Student: The target is the transcriptional regulator MraZ from a Rhodospirillaceae bacterium.

Target sequence: MGALLCGHFSAGQIWRLGIMALFISEQTNRVDKKGRVSVPAPFRSALGEALAMGVAAFPAFALDKQAIDVWPLARLEQLQDSLDRNYDRFSDEQKNLALLIFAEAKQLSFDDTGRVLLPQTLLDTASIAEEAVFVGQGRTFQIWAPDRYGPHKASIESRAANGDMSLAVFPTGDGA

Starting minibinder: MTKAQQVVKAAAELIERNGSDFDDGVRVFMEFLLQKMKEILLLIEDSPDADSPENAEDKRLLREEIAKAEKALQ

Predicted complex (target, then binder):
Amino acid sequence: MGALLCGHFSAGQIWRLGIMALFISEQTNRVDKKGRVSVPAPFRSALGEALAMGVAAFPAFALDKQAIDVWPLARLEQLQDSLDRNYDRFSDEQKNLALLIFAEAKQLSFDDTGRVLLPQTLLDTASIAEEAVFVGQGRTFQIWAPDRYGPHKASIESRAANGDMSLAVFPTGDGA
Amino acid sequence: MTKAQQVVKAAAELIERNGSDFDDGVRVFMEFLLQKMKEILLLIEDSPDADSPENAEDKRLLREEIAKAEKALQ
Repeated sequence: MGALLCGHFSAGQIWRLGIMALFISEQTNRVDKKGRVSVPAPFRSALGEALAMGVAAFPAFALDKQAIDVWPLARLEQLQDSLDRNYDRFSDEQKNLALLIFAEAKQLSFDDTGRVLLPQTLLDTASIAEEAVFVGQGRTFQIWAPDRYGPHKASIESRAANGDMSLAVFPTGDGA
Repeated sequence: MTKAQQVVKAAAELIERNGSDFDDGVRVFMEFLLQKMKEILLLIEDSPDADSPENAEDKRLLREEIAKAEKALQ
């Protein structure tokens, strides 16, 4: 029973992370010479108690590493737990893709002022210099160089406008 | 295989082996694959050769698998 109650505590933490870890909106912050950057207050608030655990940051391989994917560390731990319990149920392709996350990930901790230190390798790959755009992706967020994010955002908006006026992406209240 | 084909294959195999009854970690992985498929689709749609035969096929595969993944995650 103690393990189940501890499991409820663990499940309650996971449940809170899943519910409270909602990253929306975008904000640009300055990156200092050492690579420190403030994570937006709304994103820190979304992490809640998970802020103390930190985040995992890795190149966004599906975007040709143009940006940095950032996950709450607890989310990466859930993936690892599943891999440990279900190893034989994962295909070679799935294991190779998971390796991209784990091998490339850098664990970042928040300082007392809500900043993280972005390793130079991540900054260089994402072409981030003096400013970084934080972009909510729902359960995760991304960090972009402004000159890369601008065209990316414009492309998304252009396809939404040309694809369907339902704009089911954002907001759906105008849909027919 | 292209990047699109690799991610589509991984997603399809995850659905095949698990159906739509995912534990929390498999769900996290399925959500990751779904996000990556959407990102690859966006890059292809933006490329100057978006309508090449290879890219046209990759877009078709991505759209089909995105729909399956979204249904599986419901």

All structures and binding effects here are computed, not measured.

The first step is R17P/V28I. Binder Arg17 lies against target Arg89 and Ser91, hydrogen-bonding to the former's backbone, while binder Val28 rests on target Trp71, Arg75 and Gln78. What happens?

Tutor: Predicted affinity rises, and both changes enter the running best. Pro17 has no lasting target contact, and Ile28 keeps valine's partners. Its extra carbon may fill that patch better, but neither change can be credited separately.

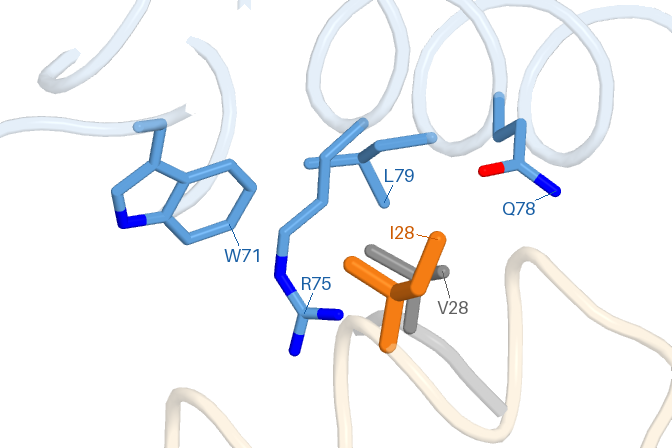
V28I beside target Trp71, Arg75 and Gln78, with the old side chain gray, the new one orange and target residues blue. The close-ups each come from a single predicted structure, whose polar contacts are dashed; the text goes by what most predictions agree on, which may be fewer bonds.

Student: In D24L/E31N, binder Asp24 starts out grazing target Gln78, and binder Glu31 forms a salt bridge with target Arg75. How does it fare?

Tutor: It is computed to be strongly unfavorable and is dropped. No reliable bound arrangement emerges. Neutral asparagine cannot keep the salt bridge, a plausible cost, though the leucine may contribute.

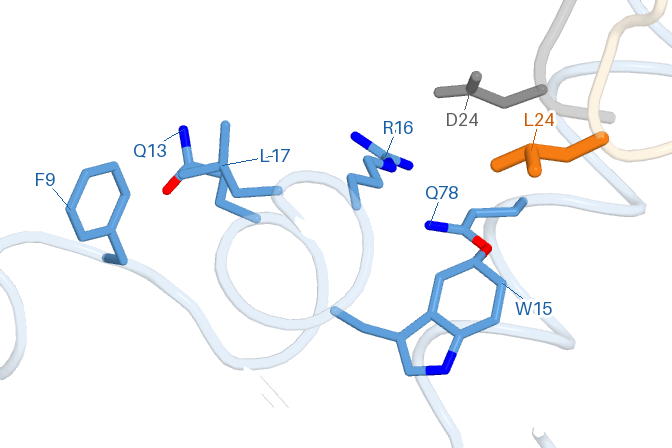
D24L near target Trp15, Arg16 and Gln78.

Student: What about E13D/L42V? Binder Glu13 hydrogen-bonds to target Ser91 near the like-charged Glu93, and binder Leu42 leans on target Ile156.

Tutor: Predicted affinity is about level, so the running best stands. Asp13 still touches Ser91, and Val42 still reaches Ile156. The hydrogen bond goes, as does binder Lys9's salt bridge to target Glu93, suggesting some tolerance there.

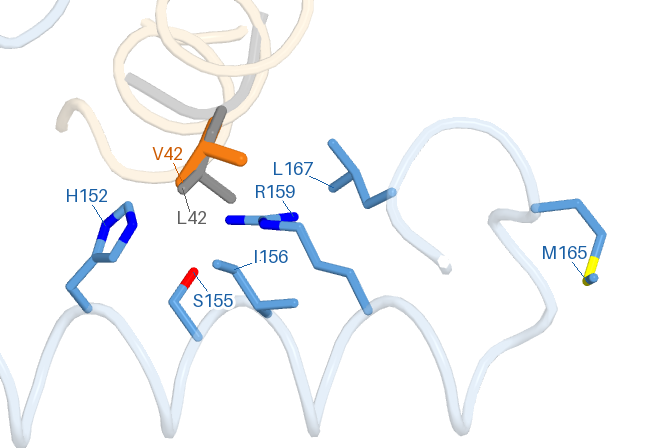
L42V beside target Ile156 and Arg159.

Student: Binder Glu39 touches target Ala62 and Leu63 and hydrogen-bonds to Gln142, close to the target's negative Asp69. What does E39Q do?

Tutor: Predicted affinity falls sharply, so Glu39 stays. Gln39 retains the packing but loses the hydrogen bond, and binder Lys3, Val7 and Phe32 stop packing against target Phe61. The bond to Gln142 may help seat the binder, outweighing any relief from charge repulsion.

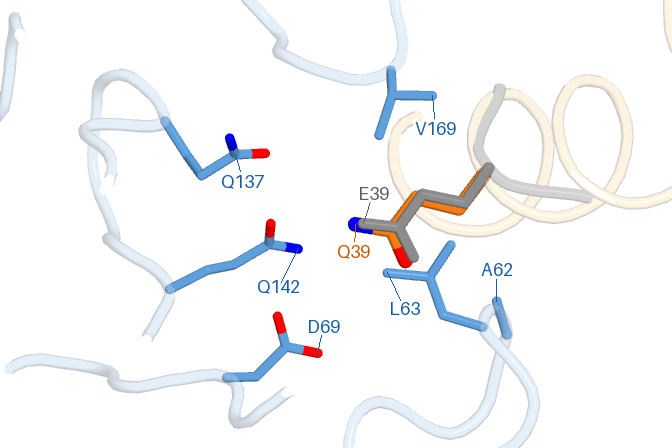
E39Q among target Leu63, Asp69 and Gln142.

Student: And V26Q? Binder Val26 sits against target Arg89, and its backbone hydrogen-bonds to target Ser82.

Tutor: This is predicted to boost binding and is carried forward. Gln26 keeps the backbone bond without the Arg89 contact, while binder Glu13 settles against target Ser91. A polar side chain may suit these polar surroundings better.

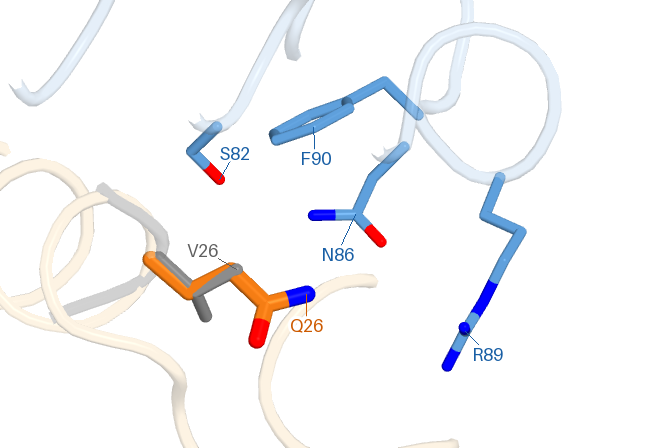
V26Q near target Ser82, Asn86 and Arg89.

Student: Next is G25Y/L33W. Binder Gly25 skims target Gln78, Leu79 and Ser82, and binder Leu33 just reaches target Leu97.

Tutor: The pair is predicted to diminish binding greatly and is discarded. The binder cannot be placed with confidence. Perhaps one or both large rings lack room where its second helix meets the target.

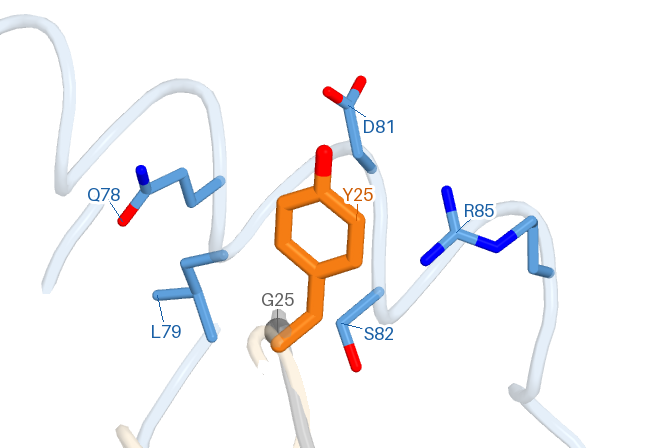
G25Y beside target Gln78, Leu79 and Ser82.

Student: How about D24E, lengthening the binder aspartate that grazes target Gln78?

Tutor: It is computed to be roughly neutral and is not adopted here. Glu24 only brushes target Arg16 and Gln78, so keeping the charge at this edge seems to alter little.

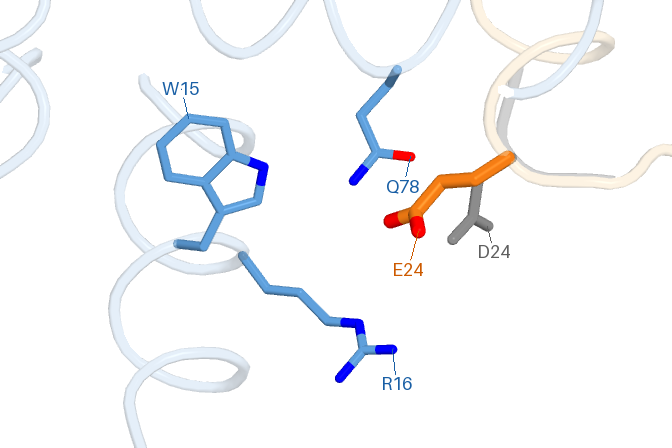
D24E near target Trp15, Arg16 and Gln78.

Student: In F32P/E39D, binder Phe32 begins against target Trp71 and Ile101, while binder Glu39 touches target Leu63 and hydrogen-bonds to Gln142. How does this step turn out?

Tutor: Predicted affinity falls markedly, and the running best keeps both original residues. No dependable structure of the complex results. Proline removes the aromatic ring and may kink the second helix, while the shorter aspartate may not reach Gln142. Their effects cannot be separated.

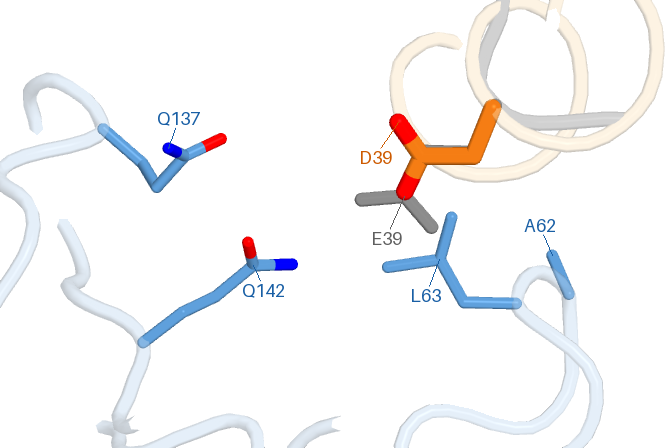
E39D near target Leu63 and Gln142, with the variant laid onto the earlier design's pose.

Student: Binder Lys38 lies along target Leu167 and Phe170 and hydrogen-bonds to the backbone of Ser166. What follows from K38Q?

Tutor: Predicted affinity hardly moves, and the running best is unchanged. Gln38 makes no persistent target contact, which suggests that the lysine's contacts add little.

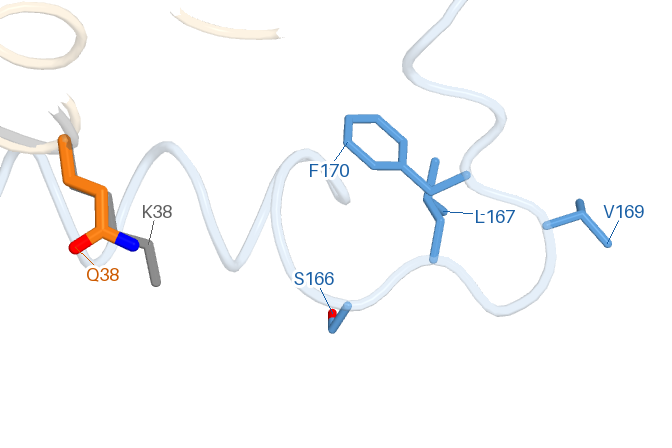
K38Q beside target Ser166, Leu167 and Phe170.

Student: What of L14P/L43F? Binder Leu14 lightly touches target Gln94, and binder Leu43 nestles against target Leu63.

Tutor: Predicted affinity falls steeply, so both leucines stay. Pro14 merely grazes target Arg89, and Phe43 target Gln66. New contacts appear, but binder Lys3 loses its salt bridge to target Asp64, and binder Glu13 its bond to Ser91. Proline may distort the first helix, or phenylalanine may fit poorly against the target loop.

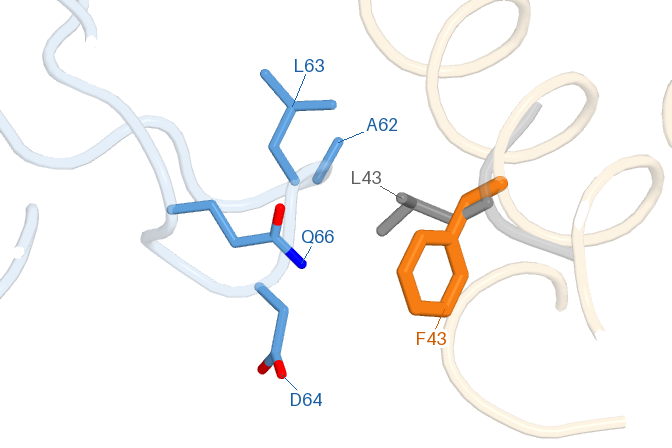
L43F near target Leu63, Asp64 and Gln66.

Student: Then comes D24E/F32Y. Binder Asp24 skims target Gln78, while binder Phe32 presses on target Trp71 and Ile101.

Tutor: This is computed to be favorable, and both changes join the running best. Glu24 brushes target Gly12 and Arg16, and Tyr32 keeps both ring contacts. Since D24E alone makes little difference, tyrosine probably supplies the gain, alone or with Glu24. Its hydroxyl may suit the patch's polar rim, though no new hydrogen bond explains the result.

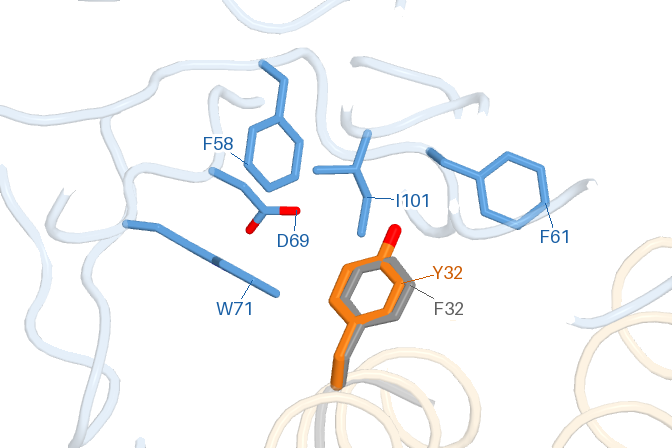
F32Y among target Asp69, Trp71 and Ile101.

Student: And F29Q/E39L? Binder Phe29 sits among target Leu79, Phe90, Gln94 and Ala98, and binder Glu39 touches target Leu63 and bonds to Gln142.

Tutor: The pair is computed to be highly unfavorable and is set aside, with no trustworthy model of the complex. Glutamine removes a ring from a largely hydrophobic pocket, and leucine's side chain cannot hydrogen-bond. Either could be responsible.

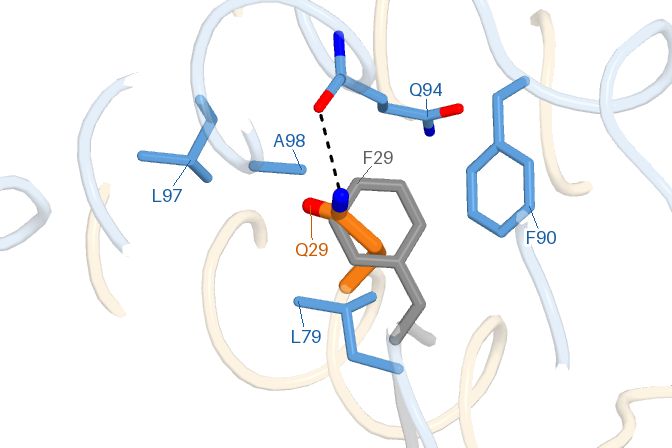
F29Q among target Leu79, Phe90, Gln94 and Ala98.

Student: Binder Ile40 rests on target Ala62. What does I40W bring?

Tutor: It is predicted to diminish binding, so Ile40 remains. Trp40 reaches target Phe61 as well as Ala62, but binder Lys3 loses its bonds to target Phe61 and Asp64, and binder Gln26 its bond to Ser82. The bulky ring probably nudges the binder out of position.

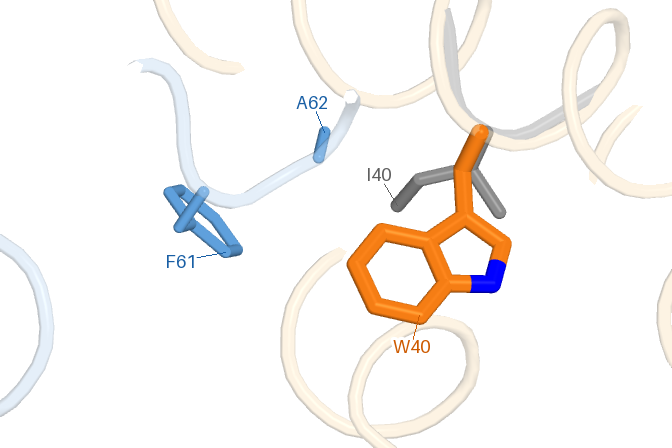
I40W beside target Phe61 and Ala62.

Student: In A10D/Q35M, binder Ala10 starts against target Glu93 and Gln94, with a backbone hydrogen bond to the latter, and binder Gln35 bonds to target Gln137. What is the result?

Tutor: Predicted affinity falls a long way, and neither change is kept. Asp10 retains only Glu93, Met35 scarcely meets Gln137, and the binder's N-terminus rearranges, with neighbors replacing Lys3 on the target loop. Repulsion between Asp10 and Glu93 is a plausible cause, as is the lost Gln137 bond.

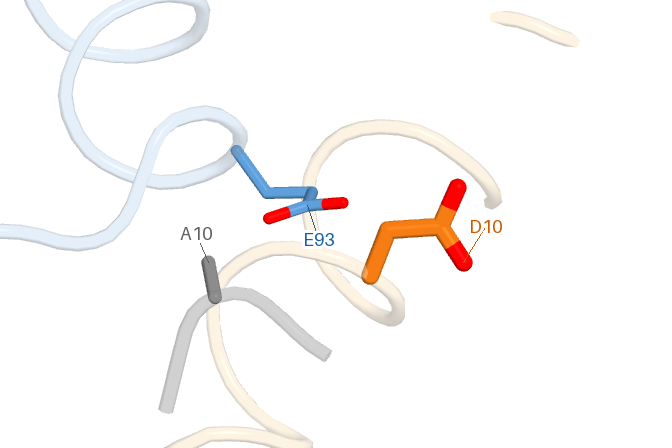
A10D beside target Glu93, with the old binder laid onto the new pose.

Student: How does I28V/L42I compare? Binder Ile28 contacts target Trp71, Arg75 and Gln78, and binder Leu42 contacts target Ile156 and Arg159.

Tutor: Predicted affinity is much the same, so the running best holds. Val28 keeps those partners, Ile42 meets target His152 and Ile156, and binder Gln26 loses its bond to Ser82. Similar aliphatic side chains seem acceptable, although opposing effects could cancel.

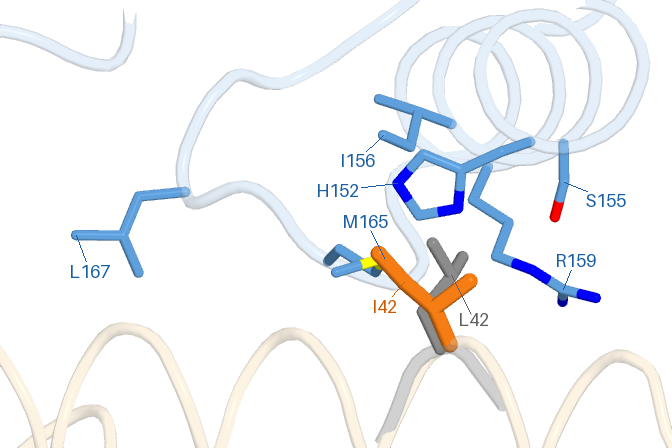
L42I near target His152, Ile156 and Arg159.

Student: Which design is best overall?

Tutor: The one carrying R17P/D24E/V26Q/V28I/F32Y, which has a confidently modelled interface and is predicted to bind far better than the start.

Final sequence: MTKAQQVVKAAAELIEPNGSDFDEGQRIFMEYLLQKMKEILLLIEDSPDADSPENAEDKRLLREEIAKAEKALQ

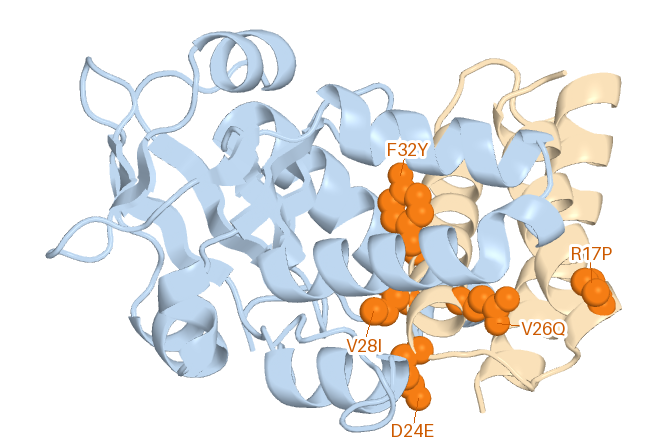
The final complex, with the target pale blue, the binder pale orange and side chains that differ from the start as orange spheres.

Student: What does this target want from a binder?

Tutor: The predictions favor a second helix with aromatic Phe29 against target Leu79 and Phe90, Tyr32 against target Trp71 and Ile101, and moderate aliphatic side chains at binder positions 28, 40, 42 and 43. Around these, binder Lys3, Glu31 and Lys36 pair with target Asp64, Arg75 and Asp69, while binder Glu39 bonds to target Gln142 and small Ala10 fits beside target Glu93.

They disfavor glutamine at binder position 39 and tryptophan at 40. Less certainly, because the evidence comes from paired changes, they argue against proline at 14 or 32, large rings at 25, 33 or 43, an acid at 10, and losing Phe29 or Glu31.